# Swapping side chains on a minibinder for a bacterial helix-turn-helix protein

The surface covered by the binder is mostly helical. It runs along the C-terminal helix of the target, a bacterial helix-turn-helix protein, and across to a shorter helix nearer the N-terminus, mixing aromatic and aliphatic side chains with charged ones.

Target sequence: MENNDFYYTIWRKRRNVKLKEISQAIQISIPSLSRFERKKEINKDAYSYIKEKYDEFIKRYEMSEELCKKN

Starting design, an 82-residue minibinder: DDAESMKKREFRLSPDITMYVFRLKDGVLLIRIRHKDKVRLFMFQIGSPEARTILKNIVKYLKSVGYKMKLKELEEIIEEVN

Backbone model:
Amino acid sequence: MENNDFYYTIWRKRRNVKLKEISQAIQISIPSLSRFERKKEINKDAYSYIKEKYDEFIKRYEMSEELCKKN
Amino acid sequence: DDAESMKKREFRLSPDITMYVFRLKDGVLLIRIRHKDKVRLFMFQIGSPEARTILKNIVKYLKSVGYKMKLKELEEIIEEVN
Repeated sequence: MENNDFYYTIWRKRRNVKLKEISQAIQISIPSLSRFERKKEINKDAYSYIKEKYDEFIKRYEMSEELCKKN
Repeated sequence: DDAESMKKREFRLSPDITMYVFRLKDGVLLIRIRHKDKVRLFMFQIGSPEARTILKNIVKYLKSVGYKMKLKELEEIIEEVN
């Protein structure tokens, strides 16, 4: 479901998840997440790290939804 | 192999607030809090340096939605899952 330039923003907004909430969950600053979502210039190592943590957050968010539905 | 022992613990904190605690195989805790239609997810590695900060953020969030929980109460809940 990662299709286009604004995948992360779309994923987040569809679920009414605020950047502050993600920031607190994975300990990455709101400005850094904002630049990442907008594909602004970011150091290559920082980009890779943020992508890894954001993808992990998404995976675990969706997994927790599925686990709650099986009740 | 008991899948039920590795699933979730559910804590109905109030009529509008439910907290779910999931322990993953890699030592990560997921804490999912549903308040009405809004869901917040917190996650941290057990024993990591950021764990206490994230627990404080959970307490702060619960207070913001109307549920007073002390940090020690949250720590006790998490210990039950571990």

The binder lays its β-strands over this surface. Its strands 2 and 3 meet target residues from R60 to C68, while strand 4 reaches target E21, Q24, F57 and Y61. Every structure here is a prediction, and every verdict on binding is drawn from those predictions without any measurement.

Each mutant is compared with the template, the best design up to that point. Swaps are always in the binder, and target residues are labelled as such.

## 1. R40→K and I54→F

R40, on strand 4, rests against target E21 and hydrogen-bonds to target Q24. I54, in helix 2, grazes target Q24, A25 and Q27. The mutant is expected to be a weaker binder, and it has no reliable placement on the target. Lysine keeps the charge but offers fewer hydrogen bonds, and phenylalanine adds bulk. Either could be responsible.

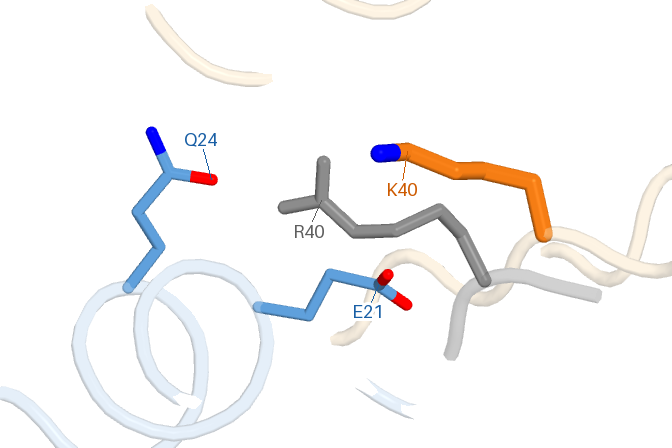
R40→K beside target E21 and Q24, with the old side chain in gray, the new one in orange and target residues in blue. In every panel, a dashed line is a polar contact in that particular model; the text follows the consensus of the predictions, so the two can differ.

## 2. V28→E and R32→Y

Both positions lie on strand 3. V28 leans on target R60, while R32 hydrogen-bonds to target S64 and lies against it and target E65. Predicted binding is much weaker, with no dependable model of the complex. A stiff ring may be unable to copy arginine's reach, but the glutamate's share of the loss is unknown.

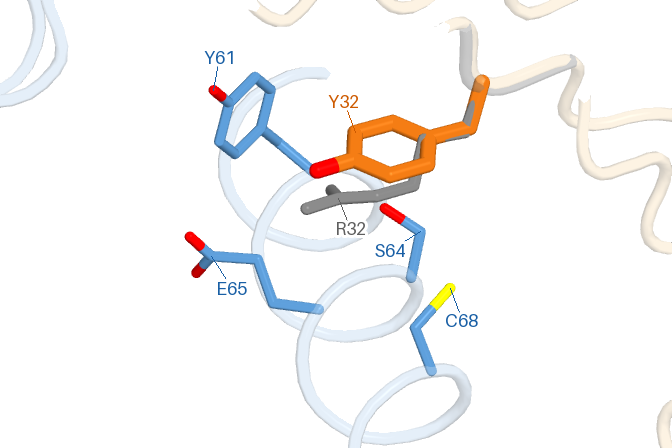
R32→Y laid onto the template's pose, with target Y61, S64, E65 and C68.

## 3. R32→Q and V39→E

R32 again gives up its place by target S64 and E65, and V39, on strand 4, its place against target Y61. This pair comes out far behind in the prediction, and how it docks is uncertain. Glutamine is shorter than arginine and uncharged, while glutamate puts a charge against an aromatic ring. Both are plausible costs.

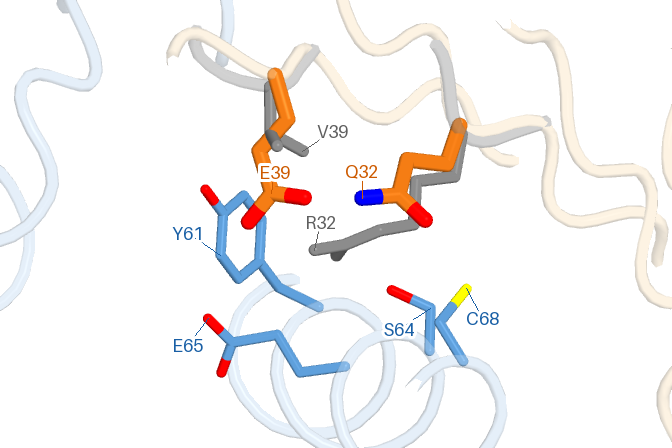
R32→Q and V39→E laid onto the template's pose, with target Y61, S64, E65 and C68.

## 4. L24→E and L30→V

L24, on strand 2, touches target R60 and M63, and L30, on strand 3, also touches R60. The predicted effect is positive, and this mutant becomes the template.

Both new side chains still meet target R60, and E24 forms a salt bridge with it as binder D26 loses its own. On strand 4, F42 now contacts target Q24 and A25, and M43 makes a backbone hydrogen bond with A25. The new charge pairing and a smaller residue at 30 may let the sheet sit closer, though their contributions cannot be separated.

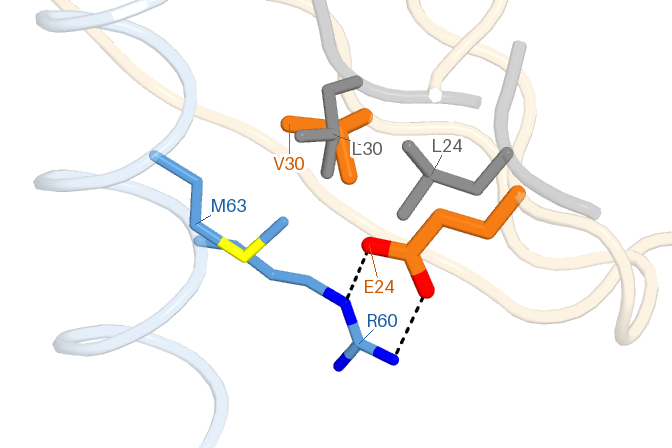
L24→E and L30→V with target R60 and M63.

## 5. I54→M

In the new template, I54 sits against target A25 and Q27. Predicted binding is about the same, so the template stays. Methionine keeps the contact with target A25, and binder M43 now packs there too, but M43's backbone hydrogen bond and F42's contacts with target Q24 and A25 disappear. Another flexible or aliphatic side chain seems tolerable here, without adding anything.

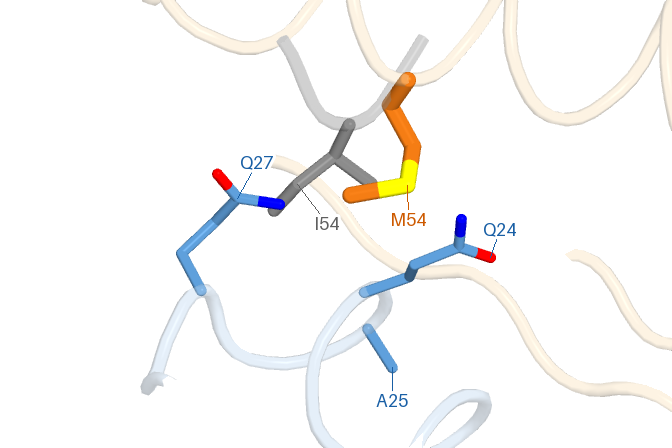
I54→M with target Q24, A25 and Q27.

## 6. D2→L, K8→M and E80→K

D2, in helix 1, brushes target K59 and M63. K8, in a loop, brushes target L67 and C68, and E80, in helix 3, has no lasting contact. The mutant is superior by the score, and all three swaps are carried forward.

L2 packs against target M63, M8 only skims target N71, and K80 stays off the interface. Binder R32 gains a hydrogen bond to the backbone of target Y61. Leucine against methionine is a sensible nonpolar match, but no single swap can claim the gain.

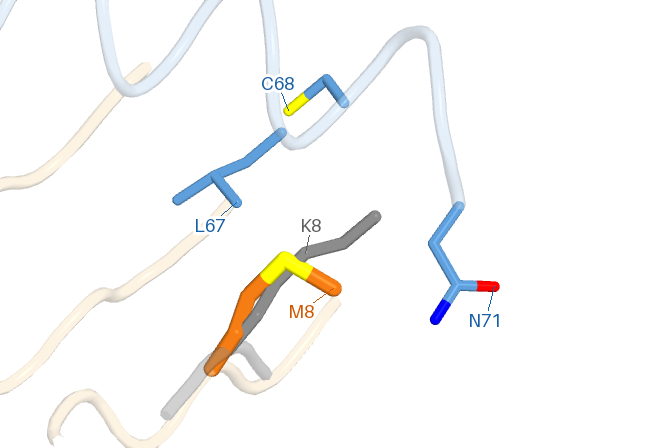
K8→M with target L67, C68 and N71.

## 7. K38→V

K38, on strand 4, forms a salt bridge with target E21 and a hydrogen bond to the backbone of target N16. The mutant comes out behind in the prediction. Valine makes no persistent contact, presumably because it has neither the length nor the charge to engage these polar partners.

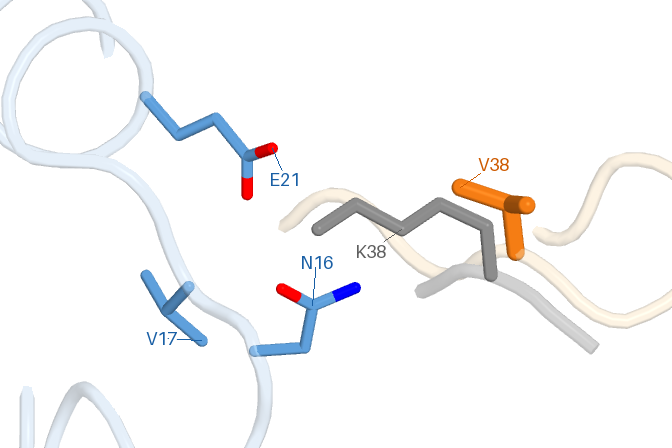
K38→V with target N16, V17 and E21.

## 8. L41→F

L41, on strand 4, nestles against target F57, R60 and Y61. With phenylalanine, predicted binding is weaker. The ring touches the same residues, but its neighbors shift. Binder V39 leaves target Y61 and F42 leaves target Q24 and A25, despite gains such as a salt bridge from binder R40 to target E21. The larger side chain probably disturbs how the strand sits.

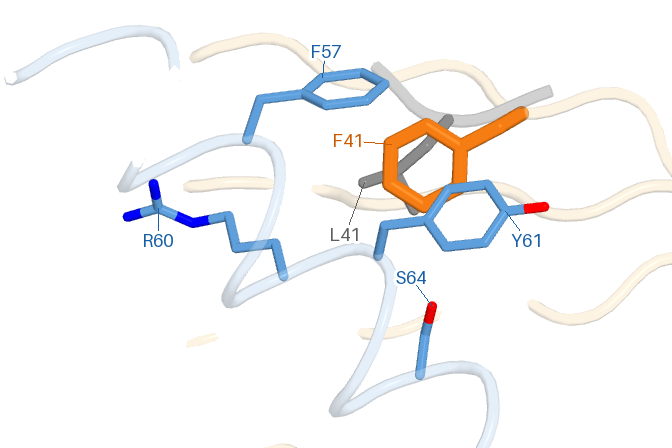
L41→F with target F57, R60, Y61 and S64.

## 9. V28→Y

V28 lies against target R60. The predicted effect is neutral, and valine is kept. Tyrosine also rests on that arginine, while binder E24 loses its packing there. The position apparently has room for a ring but gains nothing from it.

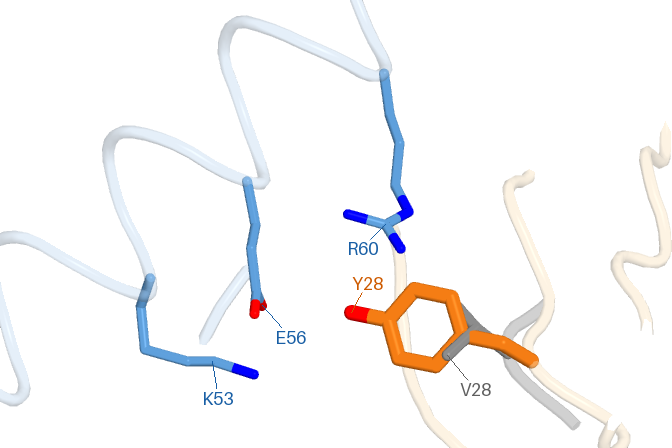
V28→Y with target K53, E56 and R60.

## 10. F22→L

F22, on strand 2, covers target S64 and L67. This mutant is expected to be a stronger binder and takes over as the template.

L22 packs on target M63 instead, and binder M8 settles onto target S64, L67 and C68. Binder L2 loses target M63, and R32 loses its bond to the backbone of target Y61. Removing the ring seems to make room for the methionine, so one swap can change what an earlier one is able to do.

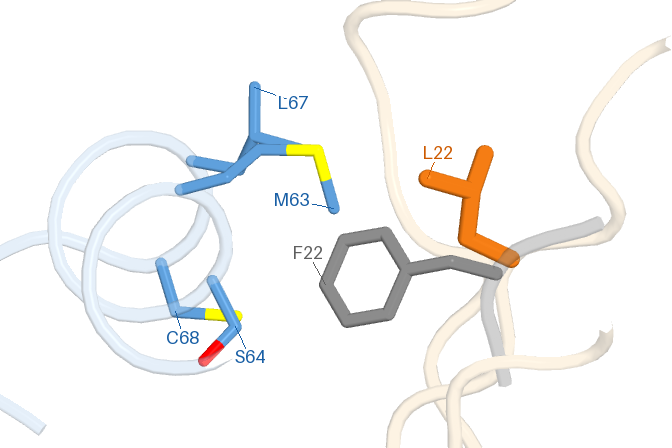
F22→L with target M63, S64, L67 and C68.

## 11. D26→T

D26, in a loop, now makes only glancing contact with target R60. The score hardly moves, and the template is unchanged. Threonine has no stable contact, and nearby gains and losses appear to balance. With binder E24 pairing with target R60, the aspartate is probably dispensable.

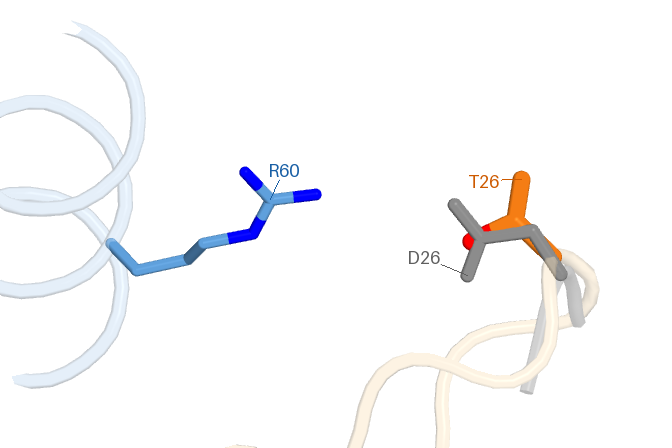
D26→T with target R60.

## 12. L22→F, L41→F and T53→I

L22 contacts target M63, L41 contacts target F57, R60 and Y61, and T53, in helix 2, contacts target Q27. The combination is far inferior by the score.

The binder shifts on the target. F22 covers target S64, L67 and C68, and binder M8 loses S64 and L67. F41 retains leucine's partners, while I53 loses its hold. Phenylalanine has already trailed leucine at both 22 and 41, so those costs likely add up. The role of I53 is unresolved.

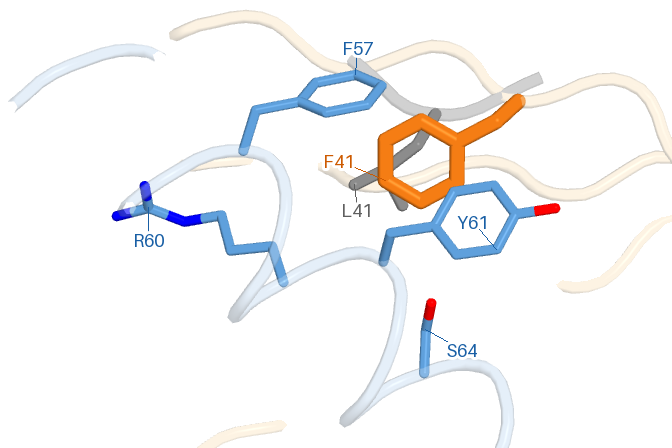
L41→F with target F57, R60, Y61 and S64.

## 13. L41→I

Here L41, lying against target F57, R60 and Y61, is exchanged for its isomer. The predicted effect is strongly negative. Isoleucine keeps target F57 and Y61 but misses R60, the binder moves, and its M8 comes away from target S64, L67 and C68. Branching next to the backbone probably fits this spot poorly. Together with the phenylalanine result, this suggests that shape matters as much as hydrophobicity.

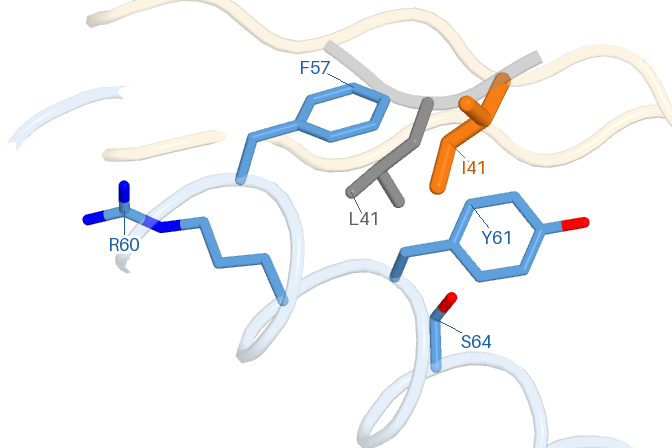
L41→I with target F57, R60, Y61 and S64.

## 14. V30→A and K38→A

V30 touches target R60 and M63, and K38 bonds to target N16 and E21. The mutant is expected to be a much weaker binder, and no trustworthy complex emerges. Losing the lysine was already costly in mutant 7, and trimming V30 may leave a gap as well.

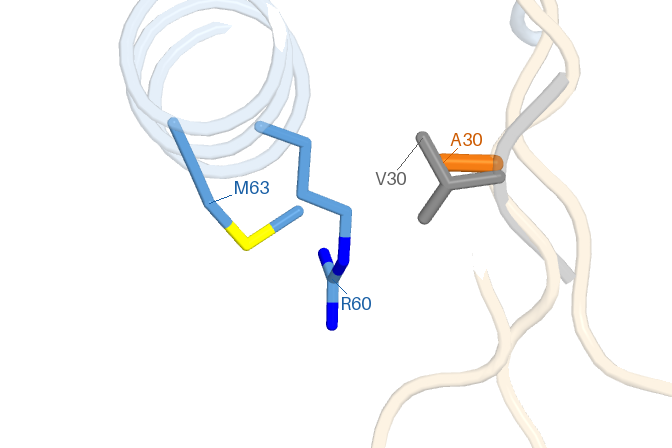
V30→A laid onto the template's pose, with target R60 and M63.

## 15. K7→I, L41→R and I54→Q

K7, in a loop, has no regular partner. L41 meets target F57, R60 and Y61, and I54 meets target A25, I26 and Q27. Predicted binding is far weaker, and the docking is unreliable. Arginine at 41 would bring a positive charge into an aromatic patch beside target R60. That makes it the likeliest culprit, though the other swaps may contribute.

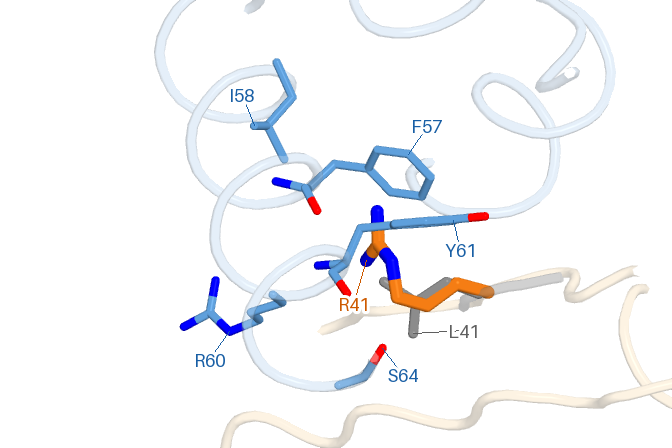
L41→R laid onto the template's pose, with target F57, I58, R60, Y61 and S64.

## 16. T53→D

T53 rests against target Q27. The mutant comes out level in the prediction, so threonine stays. Aspartate keeps the contact, suggesting that either small polar residue suits this edge of the site.

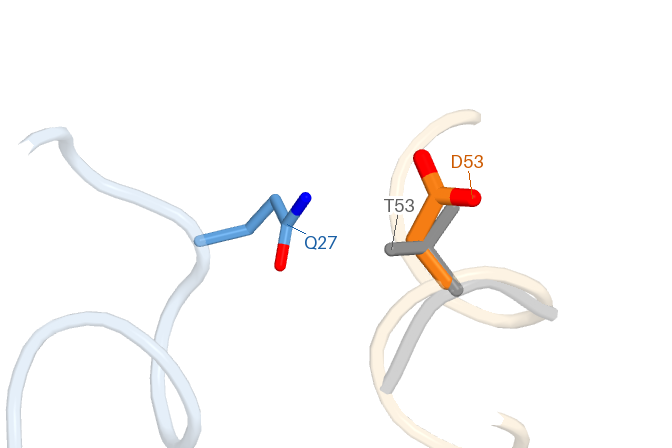
T53→D with target Q27.

## 17. R32→Y and L41→D

R32 hydrogen-bonds to target S64 and also lies along target E65 and C68. L41 sits on target F57, R60 and Y61. The predicted effect is heavily negative, leaving no credible binding arrangement. Burying a short, charged aspartate against aromatic rings is probably expensive. Every mutant lacking R32 has also fared badly, but always with a second swap present.

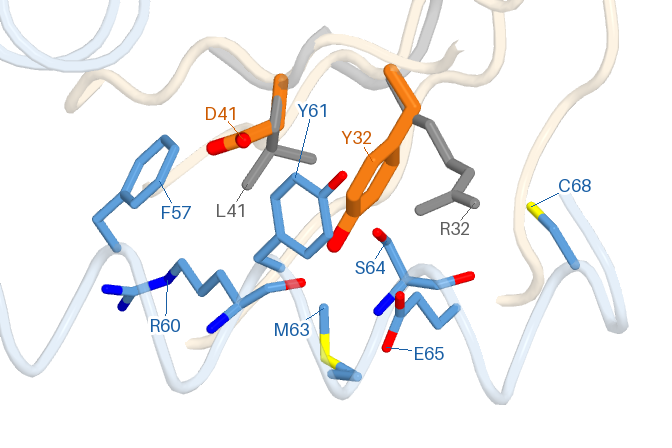
R32→Y and L41→D laid onto the template's pose, with target F57, R60, Y61, M63, S64, E65 and C68.

## 18. D26→T, M43→L and N57→Y

D26 grazes target R60. M43 makes a backbone hydrogen bond with target A25 and packs against target I26, E56, F57 and R60. N57, in helix 2, hydrogen-bonds to target Q27 and the backbone of target Q24. The mutant comes out well behind in the prediction, by a large margin.

T26 has no firm contact, L43 retains only target F57 and R60, and Y57 leans on target Q24 without the hydrogen bonds. Binder M8 also loses target S64, L67 and C68. Since D26→T alone was neutral, the cost probably lies with methionine's lost reach, asparagine's lost bonds, or both.

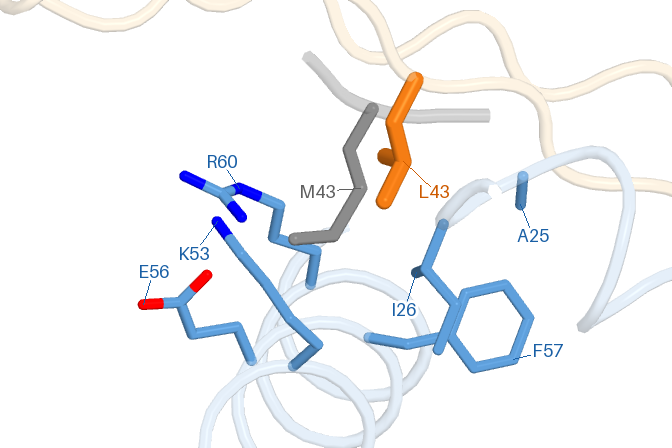
M43→L with target A25, I26, K53, E56, F57 and R60.

## What this target wants from a binder

The best design is mutant 10, which carries D2→L, K8→M, F22→L, L24→E, L30→V and E80→K. Its interface is modelled with confidence, and its predicted binding is much stronger than that of the starting design.

Final sequence: DLAESMKMREFRLSPDITMYVLREKDGVLVIRIRHKDKVRLFMFQIGSPEARTILKNIVKYLKSVGYKMKLKELEEIIEKVN

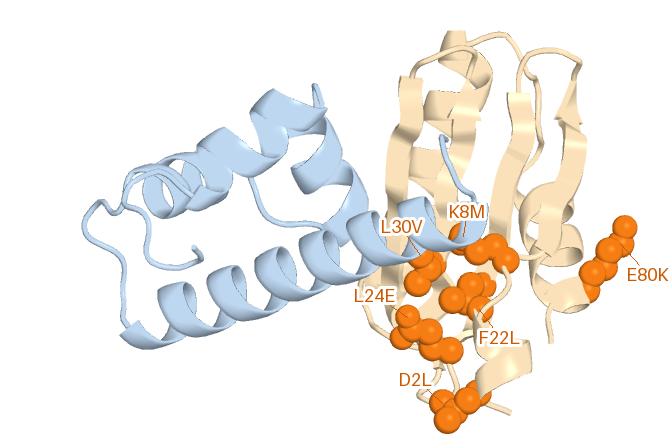
The whole final complex, with the target in pale blue, the binder in pale orange and side chains that differ from the start as orange spheres.

At the center, the predictions favor leucine at binder position 41 against target F57, R60 and Y61, flanked by V39 and M43. Along the C-terminal helix, they favor leucine at 22 on target M63, leaving room for M8 on target S64, L67 and C68. Around target R60, the preferred combination is an acidic residue at 24 with valine at 30.

At the polar edges, they favor a long, positive side chain at binder position 38 for target N16 and E21. Binder R32, R40 and N57 supply hydrogen bonds that look worth keeping, although none of these residues was changed alone. Binder positions 26, 28, 53 and 54 each tolerate at least one alternative.

The predictions argue against a ring at 22, a short nonpolar residue at 38, and aromatic or β-branched residues at 41. Charges at 41 also look unfavorable, though that evidence comes only from combined swaps.